# Designing a nanobody against a bacterial DUF6697 protein

The target is a bacterial protein containing DUF6697, a domain of unknown function. The sequence used here may cover only one domain of it.

Target sequence: MFDKTKSYARKEIQELVGGEIQTYLPQKNKRILAGCFNRELNPDCPSQVQAGNAGKVTTKAELLISQPDNVFPVFIKPNESSRLYKYIGQYSCLGGTNEQSVLDQAESKSGRYGELSYVFDLQEVE

Starting nanobody (VHH): QVQLQESGGGLVQAGGSLRLSCAASGSIRSNNARGWYRQAPGKQREFVAISIRDITNSAGSVKGRFTISRDNAKNTVYLQMNSLEPEDTAVYYCNVQQRFVQYWGQGTQVTVSA

Predicted starting complex, target first:
Amino acid sequence: MFDKTKSYARKEIQELVGGEIQTYLPQKNKRILAGCFNRELNPDCPSQVQAGNAGKVTTKAELLISQPDNVFPVFIKPNESSRLYKYIGQYSCLGGTNEQSVLDQAESKSGRYGELSYVFDLQEVE
Amino acid sequence: QVQLQESGGGLVQAGGSLRLSCAASGSIRSNNARGWYRQAPGKQREFVAISIRDITNSAGSVKGRFTISRDNAKNTVYLQMNSLEPEDTAVYYCNVQQRFVQYWGQGTQVTVSA
């Protein structure tokens, strides 16, 4: 299905999994289809992801947290200027939180002070 | 700390209904995920339903039959179970997520006879 030795353009990911093209958590019919993360913004991804505080980004994080039985592919690009993602594996969401002490700790790692709504944890599934 | 107490389980015939309740003894925010899981004998615990803020979701096997709801004034989350089937027989556990800590109730037995 997905190849860990291959790099994927974001449009290519959208063609394979569906959903929106300009979001870190594309979805269709309220089901998250993939995680598309930027390592520069998320130094601890895929195991932990920092969601920004824009309304749509926040809603996507809450939607994913509401789907603990959802298994989805994760793709990571190394930085903002990269157009290519590497496939990392299949993941599920273990949960997430907006507790300020957790947000503060995550923000200190990424430098995204005052910019987060949630931090959520992912676990690789086979 | 959060302590959870389930109630409302019991024996019911197939096609029947039950309403489970889960009262919490701590402060739970609307953005804390709260949900229901179940475990049948010899099987792994499985997801049933979850509520976070105004979003709810349920497992495919119970979709359309089970509905999660909550009463924030009573610090209580509910599971309305309709059209029960023998395969729904399990111990049902209430769950709350707070600061990545999972809090669990003791469980309540639901038994659905043919």
């Amino acid at each position: 299905m997905f190849d860990k030795t291959k790099s994927y353009a974001r449009k290519e990911i959208q063609e394979l999994v569906g959903g929106e093209i300009q979001t870190y958590l594309p979805q269709k019919n309220k089901r998250i289809l993939a995680g598309c993360f930027n390592r520069e913004l998320n130094p601890d991804c895929p195991s932990q992801v920092q969601a920004g505080n824009a309304g749509k980004v926040t809603t996507k994080a809450e939607l994913l947290i509401s789907q603990p039985d959802n298994v989805f592919p994760v793709f990571i690009k190394p930085n903002e200027s990269s157009r290519l993602y590497k496939y990392i594996g299949q993941y599920s969401c273990l949960g997430g939180t907006n507790e300020q002490s957790v947000l503060d700790q995550a923000e200190s790692k990424s430098g995204r002070y005052g910019e987060l709504s949630y931090v959520f944890d992912l676990q690789e599934v086979e | 700390q959060v302590q959870l107490q389930e109630s409302g389980g019991g024996l019911v015939q197939a096609g029947g209904s039950l309403r489970l309740s889960c009262a919490a003894s701590g402060s739970i925010r609307s953005n804390n995920a709260r949900g229901w899981y179940r475990q049948a004998p010899g099987k792994q615990r499985e997801f049933v339903a979850i509520s976070i803020r105004d979003i709810t979701n349920s497992a495919g096997s119970v979709k359309g039959r089970f509905t999660i709801s909550r009463d924030n004034a009573k610090n209580t989350v509910y599971l309305q179970m309709n059209s029960l089937e023998p395969e729904d027989t399990a111990v049902y556990y209430c769950n709350v997520q707070q600061r990545f800590v999972q809090y669990w109730g003791q469980g309540t037995q639901v038994t659905v006879s043919a």

Residues are numbered sequentially along each chain, without an antibody numbering scheme. The site has two neighboring parts. One is a helix and loop running from target E62 to D69, facing the binder's CDR2 and framework F47. The other runs from target L94 to E99, with V102, Y118, V119 and D121 nearby, and mainly faces CDR1 and CDR3.

Every structure and every verdict on binding here comes from computation, not experiment. Each variant is built on and compared with the best design so far, called the template. Mutations always refer to the binder.

## F100Y

In CDR3, F100 lies against target G96, T97, V102, V119, F120 and D121. What happens when its ring gains a hydroxyl?

The mutation is predicted to weaken binding, so the starting design remains the template. Y100 touches only target V102. The hydroxyl probably cannot be accommodated where the phenylalanine ring sits.

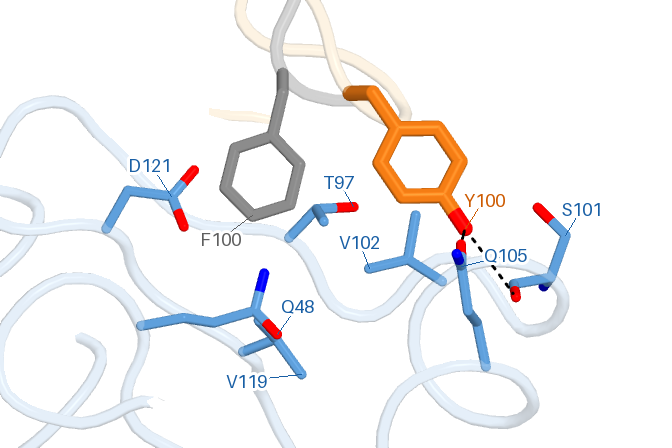
F100Y is shown near target T97, V102, V119 and D121, with the old side chain in gray, the new one in orange and target residues in blue. Here and below, any dashes link polar atoms that lie close in one sampled model; the text counts only contacts that most of the models share.

## R99A and Q102H

In CDR3, R99 rests against target E99 and forms a salt bridge with it, while Q102 hydrogen-bonds to the backbone of target L94. How does the design fare with alanine and histidine in their places?

The pair brings a predicted gain, and this variant becomes the template. A99 still touches target E99, and its backbone hydrogen-bonds to target T97. H102 keeps the bond to L94. A smaller residue at 99 may let the loop settle closer to the target strand, but neither mutation can be credited alone.

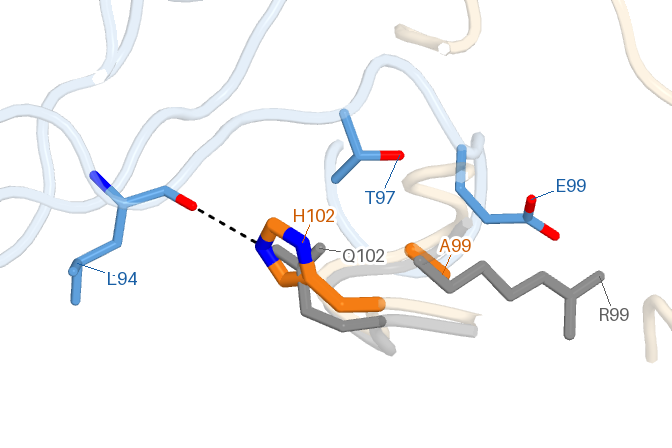
R99A and Q102H are shown with target L94, T97 and E99.

## N57F

N57, in CDR2, sits against target S66. What does an aromatic ring do here?

The result is a large predicted loss, and the template stays. F57 touches target S66 and Q67, but binder R29 loses its hydrogen bond to target N98 and binder R53 no longer packs against target E62. These distant changes suggest that the bulky ring shifts the whole binder.

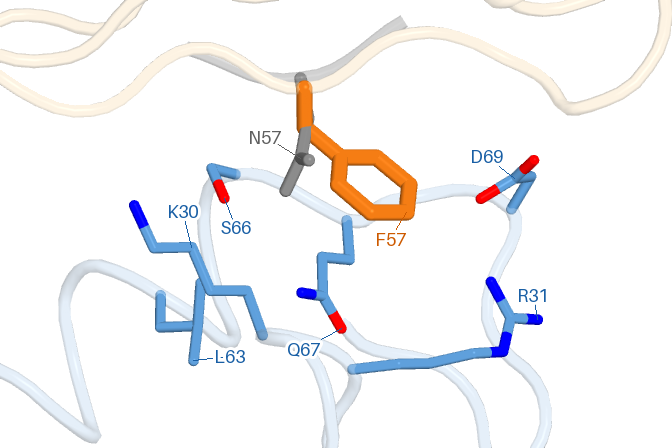
N57F is shown with target L63, S66, Q67 and D69.

## I52P

I52, in CDR2, nestles against target E62, I65 and Y118. How does proline compare?

It is predicted to impair binding severely and is not kept. The variant has no reliable modelled pose, so its contacts cannot be read. Proline probably lacks the reach of isoleucine and may also distort the CDR2 backbone.

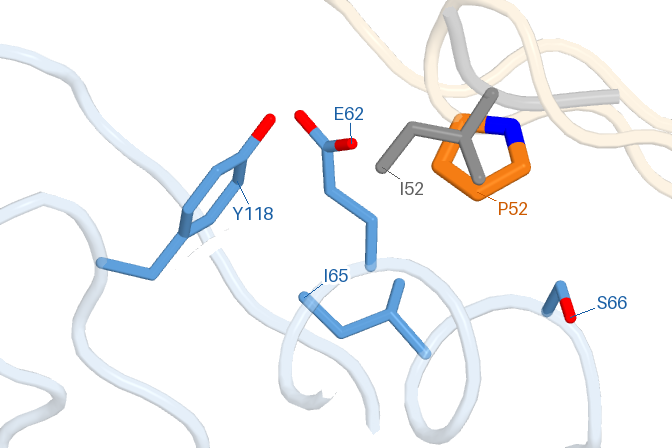
I52P is shown with target E62, I65, S66 and Y118.

## I52R

The same isoleucine touches acidic target E62 as well as I65 and Y118. What is the effect of a positively charged arginine?

The predicted effect is strongly negative, so I52 stays. Again, no dependable pose emerges. Although arginine could in principle pair with E62, this spot seems to need a compact nonpolar side chain against I65 and Y118.

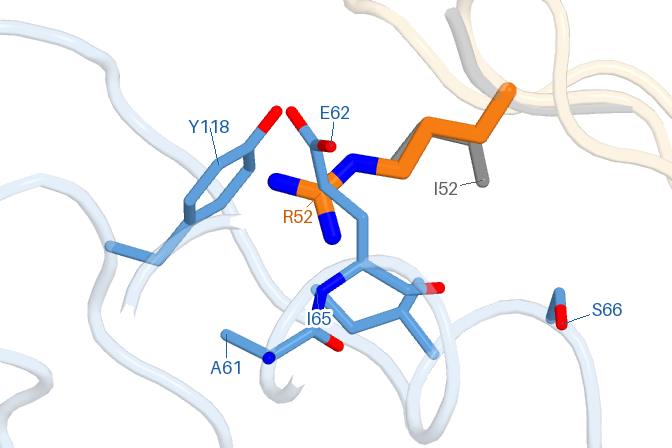
I52R, laid onto the earlier design's pose, is shown with target E62, I65 and Y118.

## R29S

R29, in CDR1, hydrogen-bonds to target N98 and forms a salt bridge with target E99. What follows from shortening it to serine?

Predicted binding is essentially unchanged, and the template keeps R29. S29 makes no lasting contact, and binder N31 also loses its hydrogen bond to N98. These polar interactions may add little because water competes for the same groups.

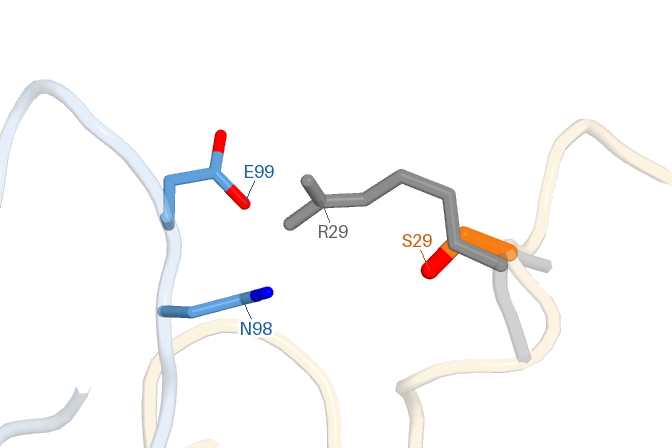
R29S is shown with target N98 and E99.

## I52P and R53L

I52 contacts target E62, I65 and Y118, and its neighbor R53 both leans on E62 and forms a salt bridge with it. What happens when proline at 52 is combined with leucine at 53?

The pair is computed to be highly unfavorable and is dropped. The binder cannot be placed with confidence. Since I52P alone has a similar effect, this variant says little about position 53.

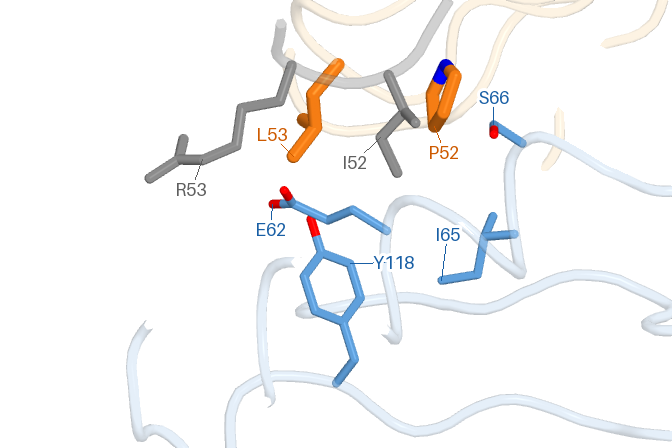
I52P and R53L are shown with target E62, I65, S66 and Y118.

## N57E

Binder N57 rests on target S66. How does a longer, negatively charged side chain fare there?

Glutamate is predicted to weaken binding greatly, leaving the template as it is. E57 only grazes target L63 and S66. It probably fits less snugly than asparagine, with no evident partner for its charge.

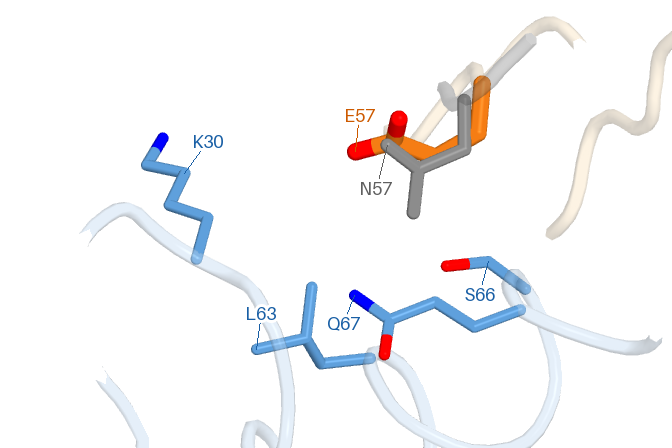
N57E is shown with target K30, L63, S66 and Q67.

## F100L

In the template, F100 covers target G95, G96, T97, V102, V119, F120 and D121. What comes of exchanging the ring for leucine?

The mutation is predicted to improve binding and joins R99A and Q102H in the new template. L100 keeps contact with target G96, T97, V102 and D121. It touches less of the target, so the contacts alone do not explain the gain. Its smaller, still hydrophobic shape may fit with less strain.

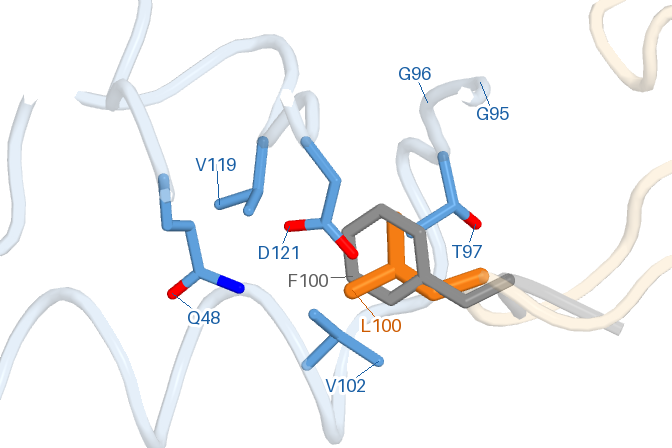
F100L is shown with target G96, T97, V102, V119 and D121.

## A99V

Binder A99 touches target E99, and its backbone hydrogen-bonds to target T97. What does a slightly larger, branched side chain do?

Valine gives a predicted loss, so alanine stays. V99 still touches target E99, but the backbone bond disappears and binder L100 loses contact with target V102. Branching close to the backbone probably pushes CDR3 out of position.

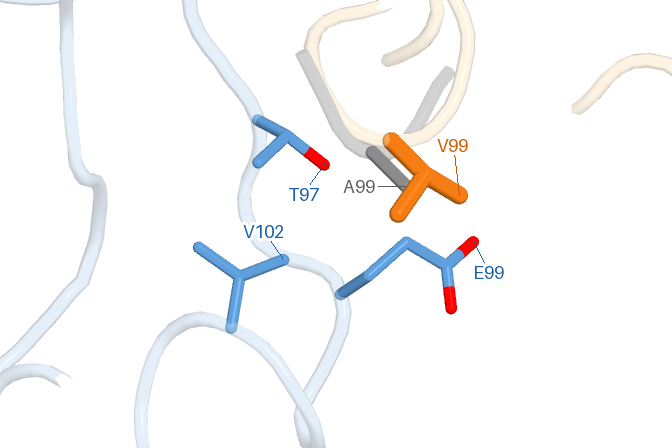
A99V is shown with target T97, E99 and V102.

## N31R and L100A

N31, in CDR1, touches and hydrogen-bonds to target N98, while L100 sits against target G96, T97, V102 and D121. What results from enlarging the first to arginine and shrinking the second to alanine?

The predicted effect is negative, and neither mutation is carried forward. Binder R31 lies against target N98 and Y118 without the hydrogen bond, and binder R29 loses its own bond to N98. A100 merely brushes T97 and D121. Lost packing at 100 is a plausible cause, but the two mutations cannot be separated.

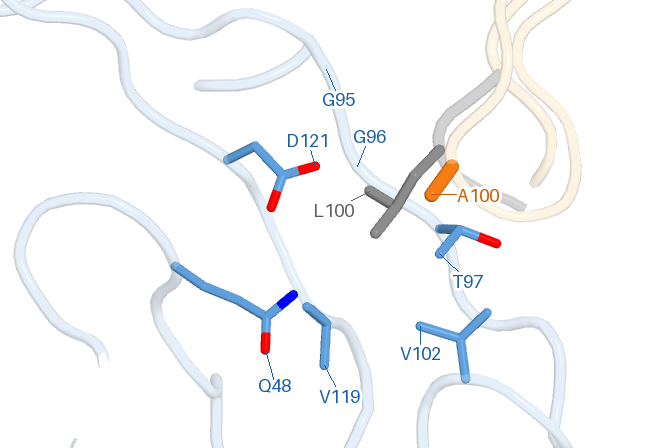
L100A is shown with target G96, T97, V102 and D121.

## N57E with L100 in place

In the current template, N57 both touches target S66 and hydrogen-bonds to its backbone. How does glutamate fare in this setting?

It is computed to be unfavorable, though by a smaller margin than before, and N57 stays. E57 makes only glancing contact with S66. Unlike an amide, a charged carboxylate cannot donate a hydrogen bond, which may explain why the backbone bond is lost.

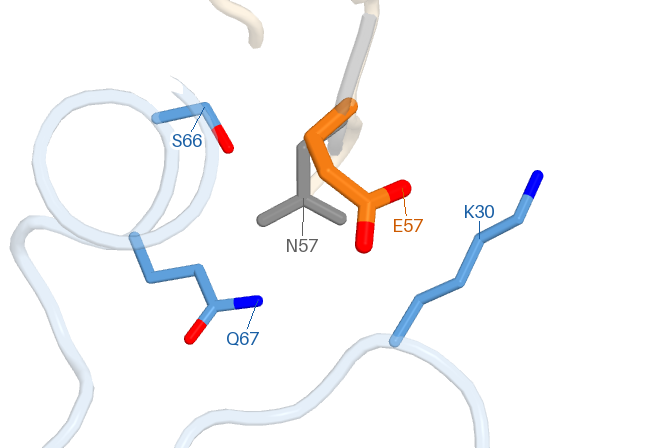
N57E is shown with target K30, S66 and Q67.

## L100T

L100 spans target G96, T97, V102 and D121. What is the effect of a shorter side chain bearing a hydroxyl?

Threonine is predicted to impair binding sharply and is not adopted. T100 touches only V102, and binder R29 loses its bonds to target N98 and E99. Given the neutral result for R29S, the likelier cause is that threonine is too short and polar to seat CDR3.

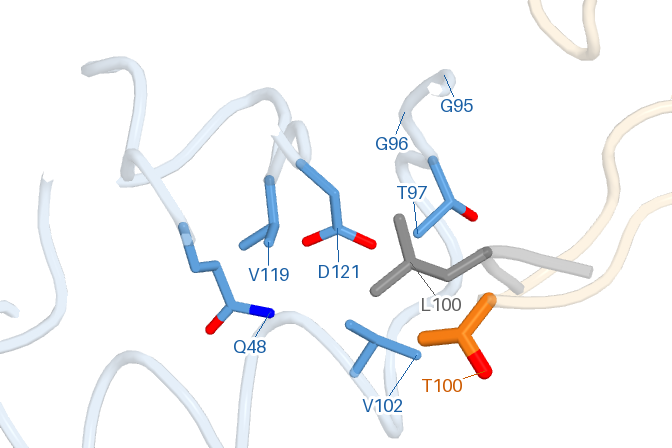
L100T is shown with target G96, T97, V102 and D121.

## L100Q

Among the target residues that L100 touches are nonpolar V102 and acidic D121. How does glutamine, similar in size but polar, compare?

The outcome is a predicted loss, and the template retains leucine. Q100 touches V102 and hydrogen-bonds to D121, but no longer rests on target G96 and T97. The new bond apparently does not repay the lost nonpolar packing.

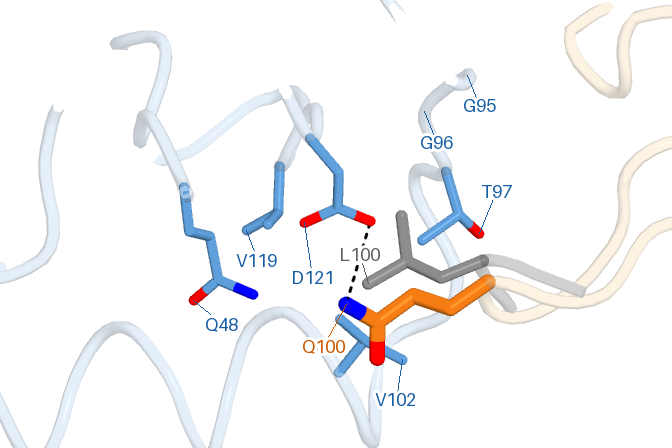
L100Q is shown with target G96, T97, V102 and D121.

## N32D

N32, in CDR1, has no consistent contact with the target. What happens when it takes on a negative charge?

The mutation is predicted to strengthen binding, and this variant becomes the template. D32 lies near target E99, a pairing of like charges that does not explain the gain. Meanwhile, binder R29 now packs against E99, and binder N31 switches its hydrogen bond from target N98 to Y118. The benefit may be indirect, through a rearranged CDR1.

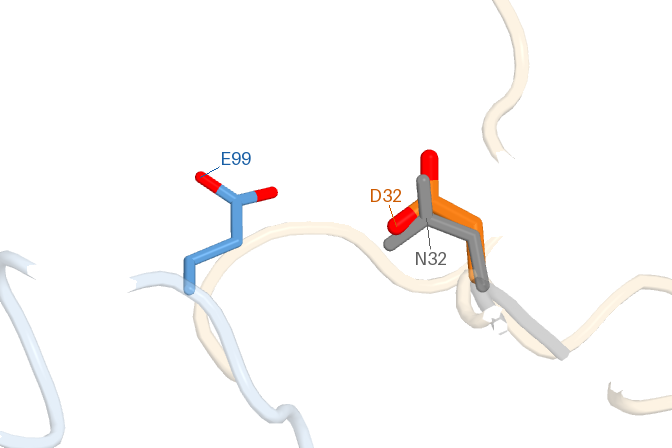
N32D is shown with target E99.

## N57P

N57 still lies against target S66 and bonds to its backbone. What does proline do at this position?

A large predicted loss follows, and the template is unchanged. No trustworthy pose is found. Proline removes the side-chain amide and constrains the backbone, and either could unseat CDR2.

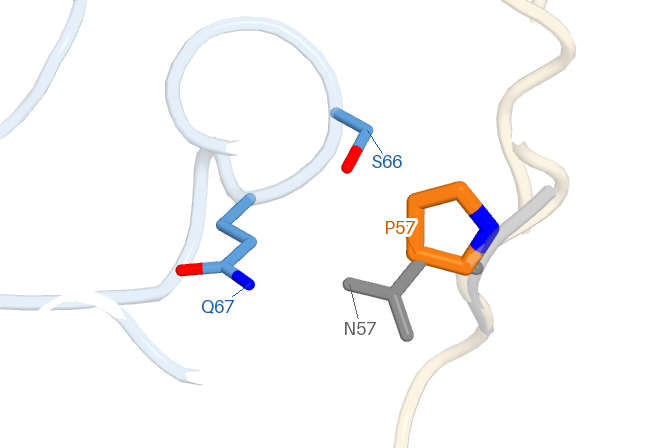
N57P, laid onto the earlier design's pose, is shown with target S66 and Q67.

## N57L

Leucine resembles asparagine in shape but is nonpolar. How does it fare in place of N57, which touches and hydrogen-bonds to target S66?

It is predicted to weaken binding, so asparagine stays. L57 contacts target S66 and Q67 but cannot make the hydrogen bond. Together with the other substitutions here, this suggests that the position suits a small, neutral amide.

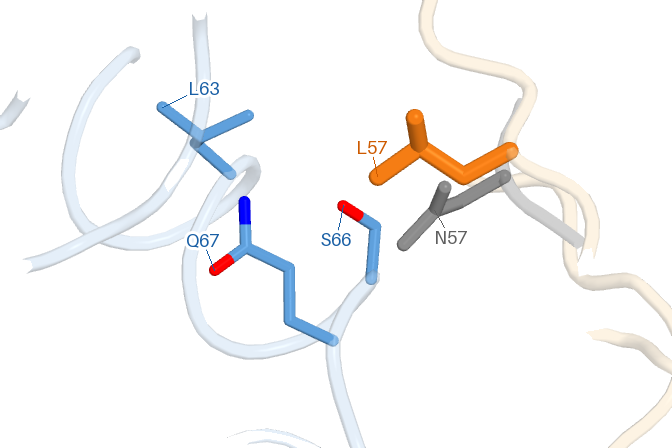
N57L is shown with target L63, S66 and Q67.

## The best design and what the target wants

The best design carries N32D, R99A, F100L and Q102H. It is predicted to bind far better than the starting nanobody, and its interface is modelled with confidence.

Final sequence: QVQLQESGGGLVQAGGSLRLSCAASGSIRSNDARGWYRQAPGKQREFVAISIRDITNSAGSVKGRFTISRDNAKNTVYLQMNSLEPEDTAVYYCNVQQALVHYWGQGTQVTVSA

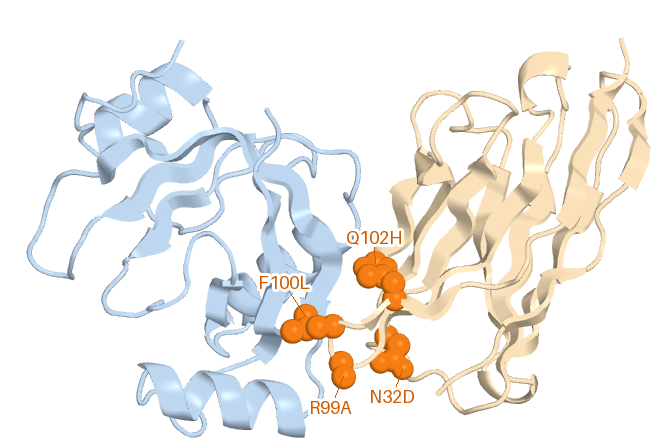
The whole final complex is shown with the target in pale blue, the binder in pale orange and the side chains that differ from the start as orange spheres.

On the helix side, the predictions favor keeping binder I52 as a nonpolar contact with target E62, I65 and Y118, and binder N57 as a small amide at target S66. They argue against proline at either position, arginine at 52, and acidic or hydrophobic replacements at 57. Binder F47, I50, R53 and I55 also line this side, but none is varied alone.

On the strand side, the predictions favor a medium-sized hydrophobic residue at binder position 100, with leucine the best of those tried against target G96, T97, V102 and D121. Tyrosine, threonine and glutamine all fare worse. Alanine is preferred to valine at binder position 99. Binder Q97 and H102 hydrogen-bond to the backbone of target G96 and L94, although the benefit of histidine is never isolated.

In CDR1, the predictions favor aspartate at 32, probably for an indirect reason, while the salt bridge from R29 appears dispensable. Overall, they favor well-fitted side chains at binder positions 52, 57 and 100 over added bulk or charge there.